# Reading a minibinder's interface with a DUF1573 protein

The starting design is a 68-residue minibinder that lays two helices against its target, a DUF1573 domain-containing protein from the Bacteroidota/Chlorobiota group.

Target sequence: MNKWIFSLIVGIFFQINAFSQDSTQVIRDTIFAPDAPRITFTSNTFHFGNLKMGNSVSHTFEFTNTGKKDLKILSVQTSCNCTTTLLEKKIIRPGEKGRITVIYTPKPNQKNEQKKVILVISNAINKEELLYMTGFVEP

Starting binder sequence: GVSEEELKEYEKYSFKRWFKVFREFKKQAAIDNGEEVELPDKPSDKDYDEFKKMFDENVEDIKEALAQ

Backbone model:
């Protein structure tokens, strides 16, 4: 039973067949962005639980620049004006941490299950990242 | 630095990613505003113009990030 010979042959075939497209894309990505900044969030979702109408909830999304060049936050947008954001630093050095604070204040018509989305745009290789605030709003 | 061809290839890749993410964002924004919107599966010229404006405004930062 030659499982390691089979693994080598199957591995080569998979890479050759995906190779005509996947390896070209991988090589191109490596050439284009060998040291590019990368924004890595500890978590992209915060569950705020039960929030009573009339109150607000706040959460700070922490991220790290896991790339080798300066990370620049270009835009932070929210899915509605019921949500506000605070960006502590616009430029994050390699290995440094950054923070985006999000505050959700439900509007009168926003009860029961709620999901709010934040769009973070940067110069990172993963240029567009979504963050989520989810929970239940009690009347 | 970054060649014109490399930048064009990155722009194409960036637009595809931007459209997928932005479509999800627009869908949630419509839900938050109590609206029903039809969101096409394929990008329009208007979508590209919106993307291109932001891309061009940051092109020097993008070039710097891509450079070796």
């Amino acid at each position: 039973m030659n499982k390691w010979i089979f693994s080598l042959i199957v591995g080569i075939f998979f890479q050759i067949n995906a190779f005509s497209q996947d390896s070209t894309q991988v090589i191109r990505d490596t050439i284009f962005a060998p040291d590019a900044p990368r924004i890595t969030f500890t978590s992209n979702t915060f569950h705020f639980g039960n929030l009573k109408m009339g109150n607000s909830v706040s959460h700070t999304f922490e991220f790290t620049n896991t790339g080798k060049k300066d990370l620049k936050i270009l835009s932070v947008q929210t899915s509605c004006n019921c949500t506000t954001t605070l960006l502590e630093k616009k430029i994050i050095r390699p290995g440094e941490k950054g923070r985006i604070t999000v505050i959700y204040t439900p509007k009168p018509n926003q009860k029961n299950e709620q999901k709010k989305v934040i769009l973070v745009i940067s110069n990172a290789i993963n240029k567009e990242e979504l963050l989520y605030m989810t929970g239940f709003v009690e009347p | 630095g970054v060649s014109e061809e490399e930048l064009k290839e990155y722009e194409k890749y960036s637009f595809k990613r931007w459209f997928k993410v932005f479509r999800e964002f627009k869908k949630q924004a419509a839900i938050d505003n109590g609206e029903e919107v039809e969101l096409p599966d394929k990008p329009s010229d208007k979508d590209y113009d919106e993307f291109k404006k932001m891309f061009d405004e940051n092109v020097e930062d993008i070039k710097e990030a891509l450079a070796q």

Every structure and every effect on binding described here comes from computation, not experiment.

The binder's first helix crosses the target's strands, setting Phe25 against target Val117 and Leu119, and Asp32 against target Lys116. The second helix runs past target Pro37, Lys69 and Lys72. Mutations always refer to the binder, and each mutant is built from the best design so far.

## 1. Val21Leu/Gln28Val

How does Val21Leu/Gln28Val alter the way the binder recognises the target? Predicted recognition worsens.

In the first helix, Leu21 keeps valine's contacts with target Glu128 and Leu130. Binder Val28 also keeps its neighbours but cannot make glutamine's hydrogen bond to the backbone of target Lys115. That loss may outweigh a new salt bridge from binder Glu24 to the same lysine.

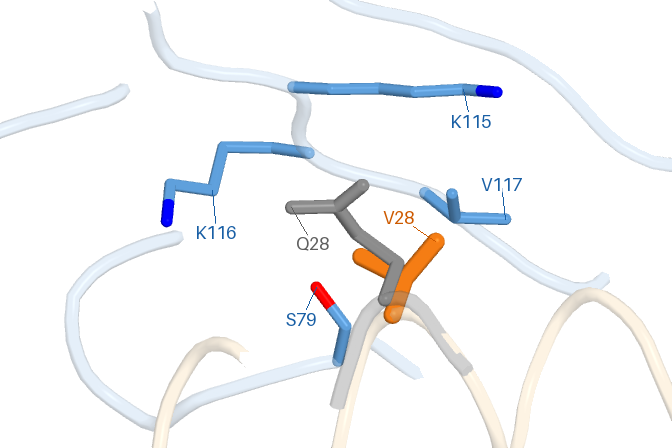
Gln28Val, with the old side chain gray, the new one orange, and target Ser79, Lys115, Lys116 and Val117 blue. Dashes in these pictures mark polar contacts in a single prediction; the discussion ignores those that don't recur across predictions.

## 2. Arg17Pro/Gln28Lys

What does Arg17Pro/Gln28Lys do to predicted affinity? It lowers it sharply.

Binder Arg17 had formed salt bridges with target Glu128 and Glu129, and binder Gln28 had bonded to target Lys115. The mutant cannot be placed reliably. Proline may disrupt the first helix, and the new lysine may repel target Lys115.

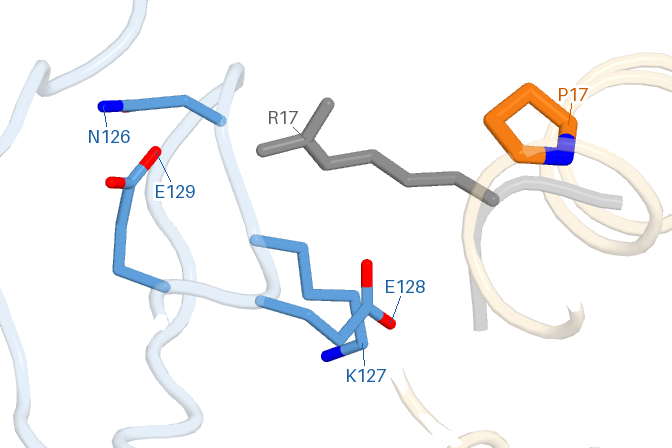
Arg17Pro, overlaid on the earlier pose, near target Asn126, Glu128 and Glu129.

## 3. Asp32Lys

Could Asp32Lys boost modelled binding? No, it is expected to reduce binding greatly.

Binder Asp32 had hydrogen-bonded to target Ser79 and paired with target Lys116. No dependable pose emerges for the mutant, but reversing the charge plausibly turns that attraction into repulsion.

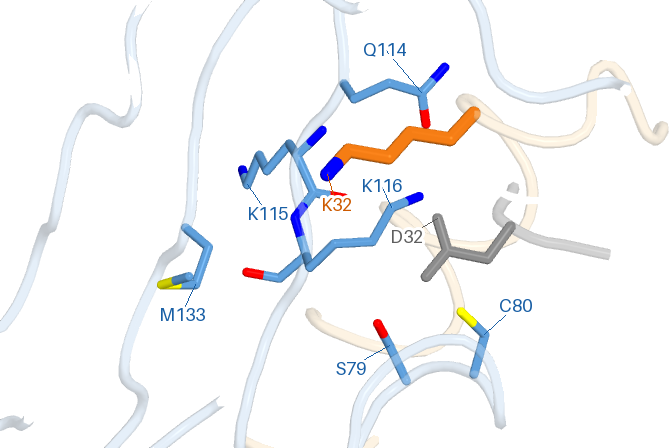
Asp32Lys, overlaid on the earlier pose, near target Ser79, Cys80 and Lys116.

## 4. Glu24Tyr/Ala67Leu

Where does Glu24Tyr/Ala67Leu stand relative to the best design so far? It falls behind in predicted binding.

Tyrosine at binder position 24 trades a hydrogen bond to target Tyr132 for one to target Lys115. In the binder's tail, Leu67 only grazes target Lys69, where alanine had made a backbone hydrogen bond. Packing elsewhere along the first helix also thins, so the cost may be spread out.

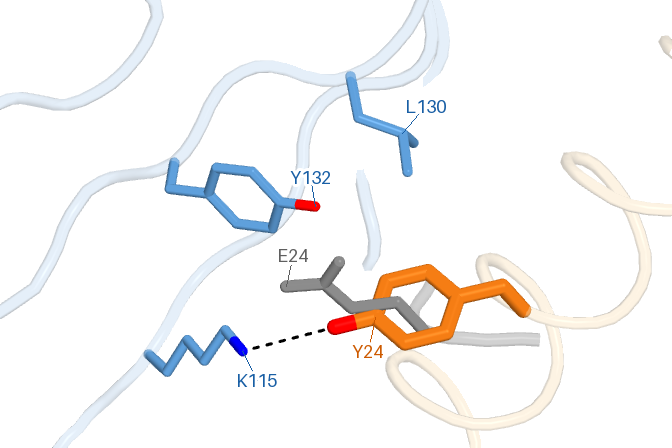
Glu24Tyr beside target Lys115, Leu130 and Tyr132.

## 5. Trp18Arg/Asn58Leu

How does Trp18Arg/Asn58Leu affect recognition? Predicted recognition is essentially unchanged.

Binder Arg18 forms a salt bridge with target Glu128, against which tryptophan had simply rested. In the second helix, position 58 moves from target Leu74 to Ile121. The whole binder shifts, and its gains and losses seem to cancel. Neither mutation is kept.

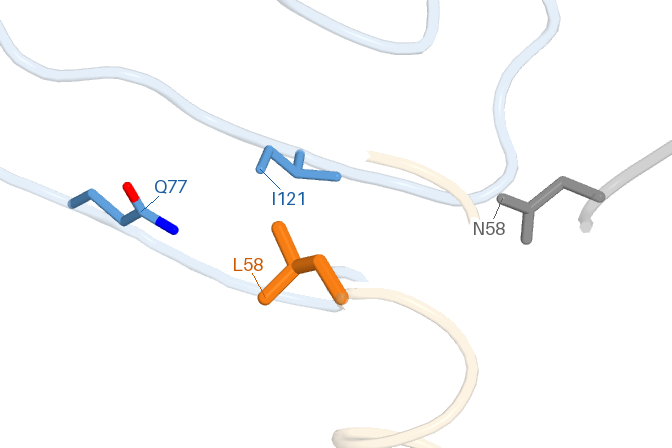
Asn58Leu near target Gln77 and Ile121, with the old binder overlaid on the new pose.

## 6. Asn58His/Ala67Leu

What happens to predicted affinity with Asn58His/Ala67Leu? It stays about the same.

The larger binder His58 reaches target Ile121 as well as Leu74, while binder Leu67 again gives up the backbone bond to target Lys69. The added packing may offset the lost bond, and the starting design stays in place.

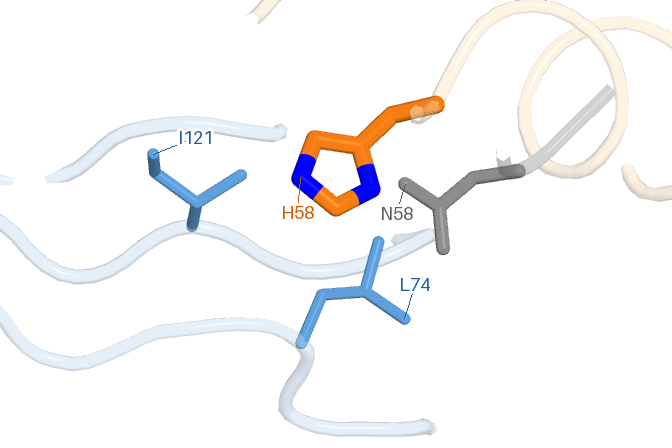
Asn58His beside target Leu74 and Ile121.

## 7. Arg17Phe/Phe25Val

Could Arg17Phe/Phe25Val strengthen the modelled interaction? No, predicted binding drops steeply.

The mutant's placement is uncertain. Phenylalanine cannot reproduce binder Arg17's salt bridges, and valine is probably too short to cover the patch around target Val117 and Leu119 as binder Phe25 did. Either change could be responsible.

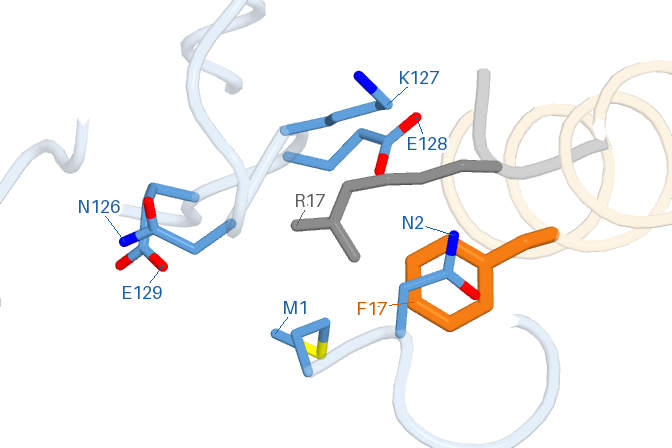
Arg17Phe with target Asn126, Lys127, Glu128 and Glu129.

## 8. Gln28Glu/Asp61Glu

Where does Gln28Glu/Asp61Glu rank against the best design so far? It is roughly level in predicted binding.

Binder Glu28 replaces the bond to target Lys115's backbone with a salt bridge to its side chain. Binder Glu61 loses aspartate's salt bridge with target Lys72 and merely brushes target Asn123. One charge pair may compensate for the other, and the mutant is set aside.

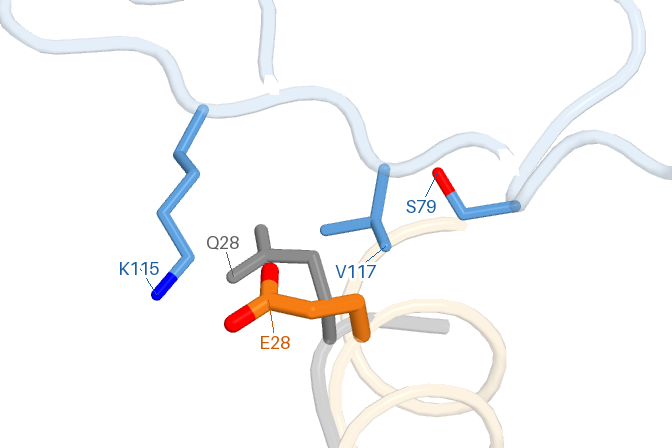
Gln28Glu beside target Ser79, Lys115 and Val117.

## 9. Ala65Met

How does Ala65Met change recognition of the target? Predicted recognition improves, making this the best design so far.

Near the end of the second helix, alanine had rested on target Pro37. The longer, flexible methionine lightly touches target Ala33, Pro37, Lys69 and Asn123. Its reach may suit these loops, but the contacts do not fully explain the gain, since others disappear, including binder Asp61's salt bridge.

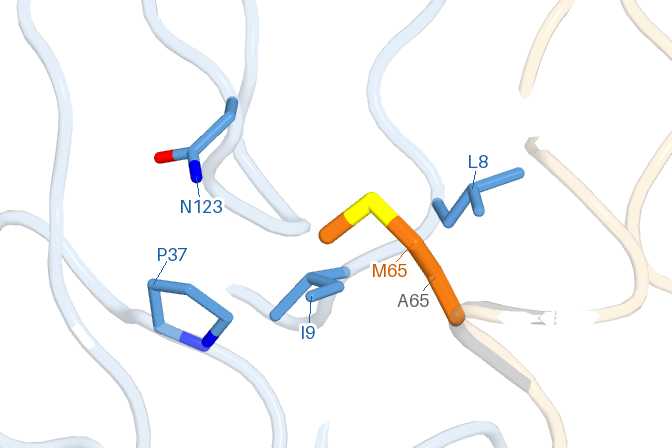
Ala65Met near target Pro37 and Asn123, with the old binder overlaid on the new pose.

## 10. Phe51Ile/Met65Ile

What does Phe51Ile/Met65Ile do to expected affinity? It lowers it greatly.

Binder position 51 has no lasting target contact with either side chain, while binder Ile65 exchanges methionine's light contacts for packing against target Asn123. The pose shifts, and binder Arg17 loses its bridges to target Glu128 and Glu129, pairing with target Asp29 instead. Phe51 may support the binder's own fold, or branched isoleucine may fit poorly at position 65.

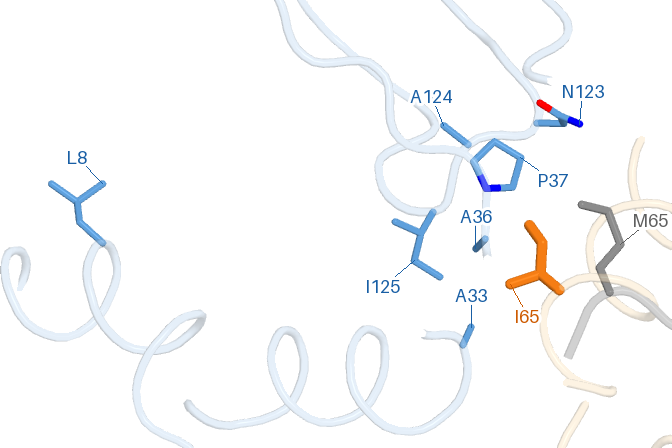
Met65Ile among target Ala33, Pro37, Asn123 and Ile125.

## 11. Phe22Met/Ala29Ser

Could Phe22Met/Ala29Ser boost modelled binding? Yes, it is predicted to, and both mutations are carried forward.

In the first helix, Met22 keeps phenylalanine's contact with target Leu119 but drops target Glu128. Binder Ser29 only skims target Ser79, where alanine had packed. Neither contact change explains the gain, and neither mutation can be credited alone.

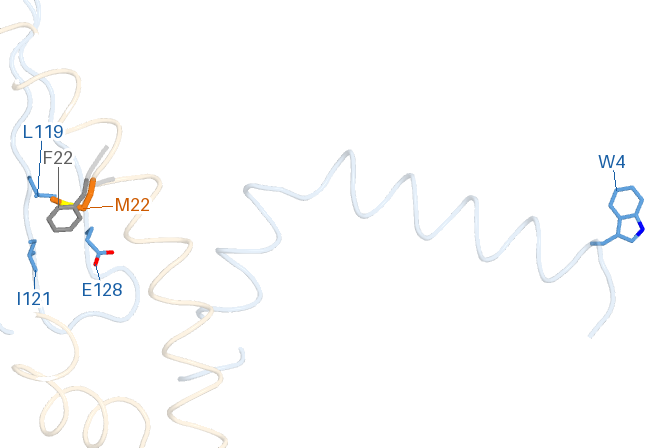
Phe22Met near target Leu119, Ile121 and Glu128.

## 12. Glu6Lys/Tyr13Glu

Where does Glu6Lys/Tyr13Glu stand against the best design so far? It moves ahead in predicted binding, and both mutations are kept.

Early in the first helix, Glu6 had no stable partner, whereas Lys6 lies against target Phe32 and hydrogen-bonds to its backbone. Binder Glu13 gives up tyrosine's contacts with target Gln25, Arg28, Asp29 and Phe32. Farther along, binder Ser29 gains a bond to the backbone of target Ser79, while binder Arg17 loses its bridge to target Glu128. The new bonds may outweigh these losses.

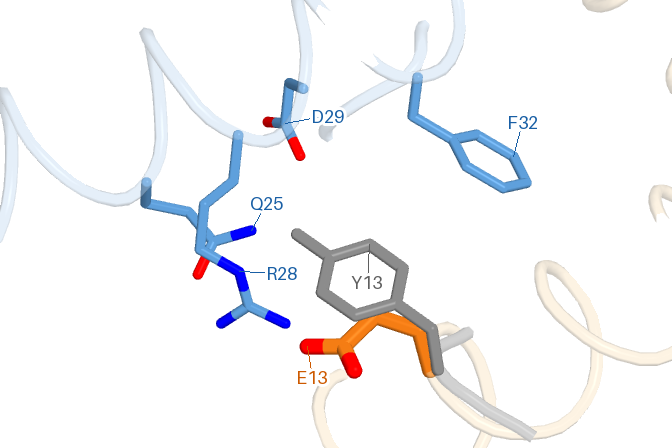
Tyr13Glu with target Gln25, Arg28, Asp29 and Phe32.

## 13. Tyr10Ile/Asp61Phe

How does Tyr10Ile/Asp61Phe alter recognition? Predicted recognition becomes far worse.

Binder Tyr10 had spanned target Phe32 and Ile125, but isoleucine reaches only the former. Binder Phe61 abandons the salt bridge with target Lys72 to lie against target Pro37 and Asn123. The binder's tail loses contacts too, suggesting that the bulky ring may displace it.

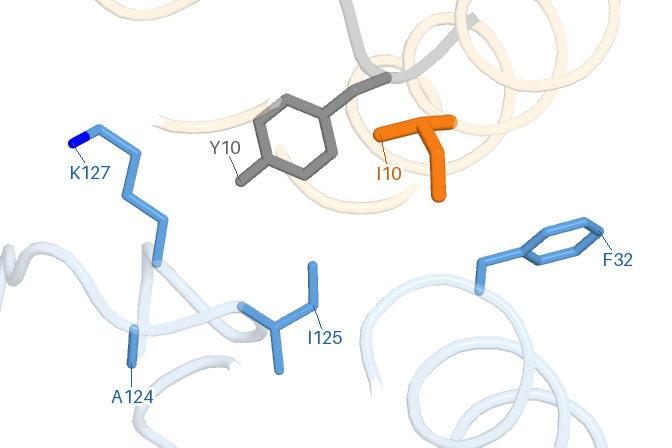
Tyr10Ile near target Phe32, Ile125 and Lys127.

## 14. Glu9Asp/Leu66Lys

What does Glu9Asp/Leu66Lys do to computed affinity? It lowers it.

Binder Glu9 and Leu66, one on each helix, had both touched target Phe32. The shorter aspartate finds no steady partner, and the lysine just grazes target Lys69. The pose shifts and several hydrogen bonds vanish, perhaps because the packing around that target ring helps position the binder.

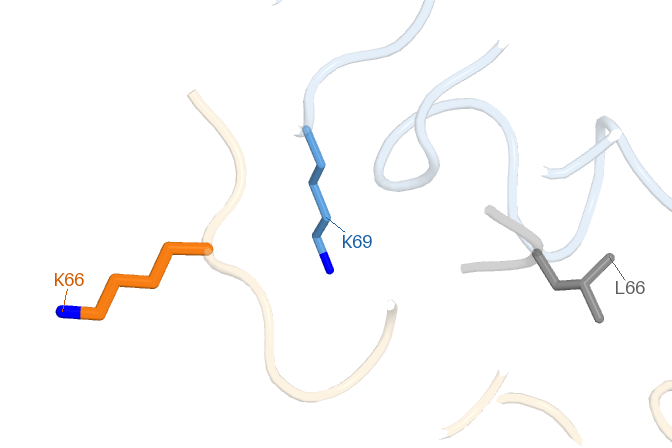
Leu66Lys near target Lys69, with the old binder overlaid on the new pose.

## 15. Asp32Glu/Leu66Ile

Could Asp32Glu/Leu66Ile tighten modelled binding? No, it is expected to weaken it.

Binder Glu32 keeps the hydrogen bond to target Ser79 and adds one to the backbone of target Val117, but loses the bridge to target Lys116. Binder Ile66 still touches target Phe32 and adds Ala33. Binder Glu24 loses its bonds to target Lys115 and Tyr132. Length may matter alongside charge at binder position 32, though this pair cannot establish that.

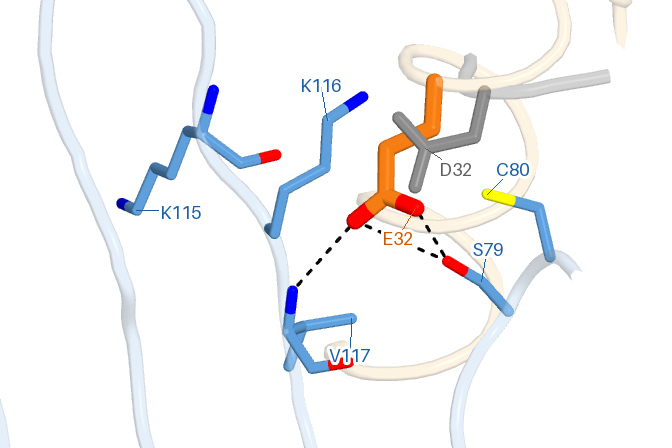
Asp32Glu beside target Ser79, Lys116 and Val117.

## 16. Ser29Ala/Asn58Tyr

How does Ser29Ala/Asn58Tyr compare with the best design so far? It trails in predicted binding.

Without its hydroxyl, binder position 29 still touches target Ser79 but no longer bonds to its backbone. Binder Tyr58 presses against target Asn123 and Lys127, where asparagine had only brushed target Leu74 and Lys127. The missing bond or the added bulk could explain the accompanying shift in pose.

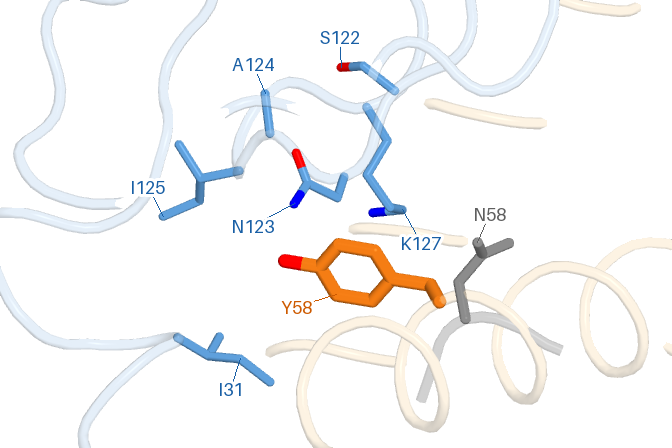
Asn58Tyr near target Asn123 and Lys127, with the old binder overlaid on the new pose.

## 17. Phe25Leu

How does Phe25Leu affect the way the binder recognises the target? Predicted recognition worsens.

The ring had covered target Gln77, Thr78, Ser79, Val117, Leu119 and Leu130. Leucine reaches only Ser79 and Leu119 of that patch. This lone mutation suggests that being hydrophobic is not enough here, and that the site favors a broad side chain.

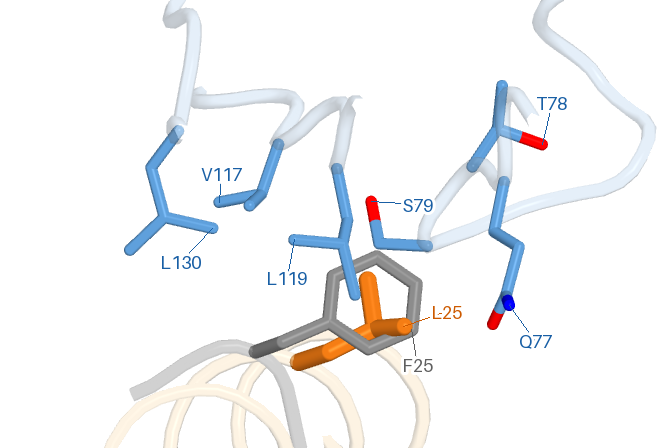
Phe25Leu against target Gln77, Thr78, Ser79, Val117, Leu119 and Leu130.

## 18. Arg17Val/Gln68Asn

What does Arg17Val/Gln68Asn do to predicted affinity? It reduces it.

Binder Arg17, by now paired with target Asp29, gives way to a valine that touches target Thr24, Gln25 and Arg28 but offers no charge. At the binder's tip, the shorter Asn68 loses glutamine's contact with target Pro34. Either loss may contribute, as may the broken bridge between binder Glu24 and target Lys115.

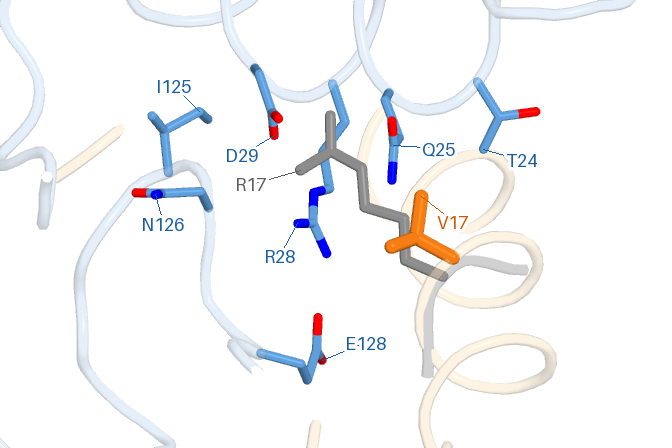
Arg17Val near target Thr24, Gln25, Arg28 and Asp29.

## What this target wants from a binder

The best design overall carries Glu6Lys/Tyr13Glu/Phe22Met/Ala29Ser/Ala65Met. Its predicted binding is far better than the starting design's, and its interface is modelled with confidence.

Final binder sequence: GVSEEKLKEYEKESFKRWFKVMREFKKQSAIDNGEEVELPDKPSDKDYDEFKKMFDENVEDIKEMLAQ

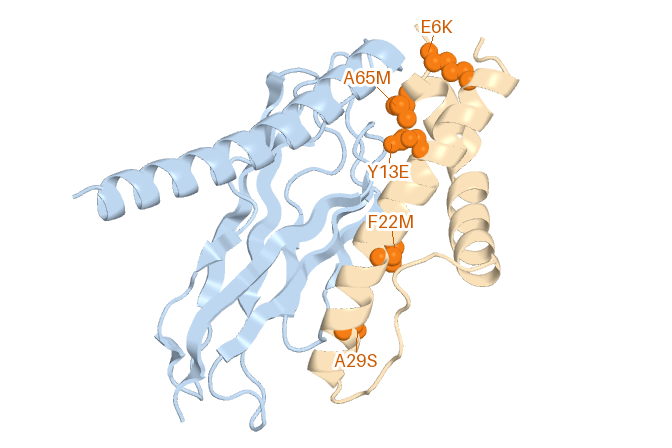
The final complex, with the target pale blue, the binder pale orange, and side chains that differ from the start as orange spheres.

The predictions favor a first helix with a hydrophobic centre: a broad aromatic ring at position 25, with Val21 and Met22 beside it, covering target Val117, Leu119 and Leu130. Polar binder residues border this patch. A short acid at position 32 pairs with target Lys116, and binder Glu24, Gln28 and Ser29 hydrogen-bond to target Tyr132, Lys115 and Ser79, respectively.

Elsewhere, the favored design surrounds target Phe32 with binder Lys6, Glu9, Tyr10 and Leu66, and lays the long, flexible binder Met65 against target Ala36, Pro37 and Ile125. Binder Arg17 and Asp61 complement the charges of target Asp29 and Lys72. Only the preferences at binder positions 25, 32 and 65 rest on single mutations, so the others are more tentative.

The predictions argue most directly against a positive charge at binder position 32 and a smaller aliphatic side chain at 25. With less certainty, they also disfavor replacing binder Arg17 or Phe51, putting proline in the first helix, placing a bulky ring at binder position 61, or thinning the packing around target Phe32.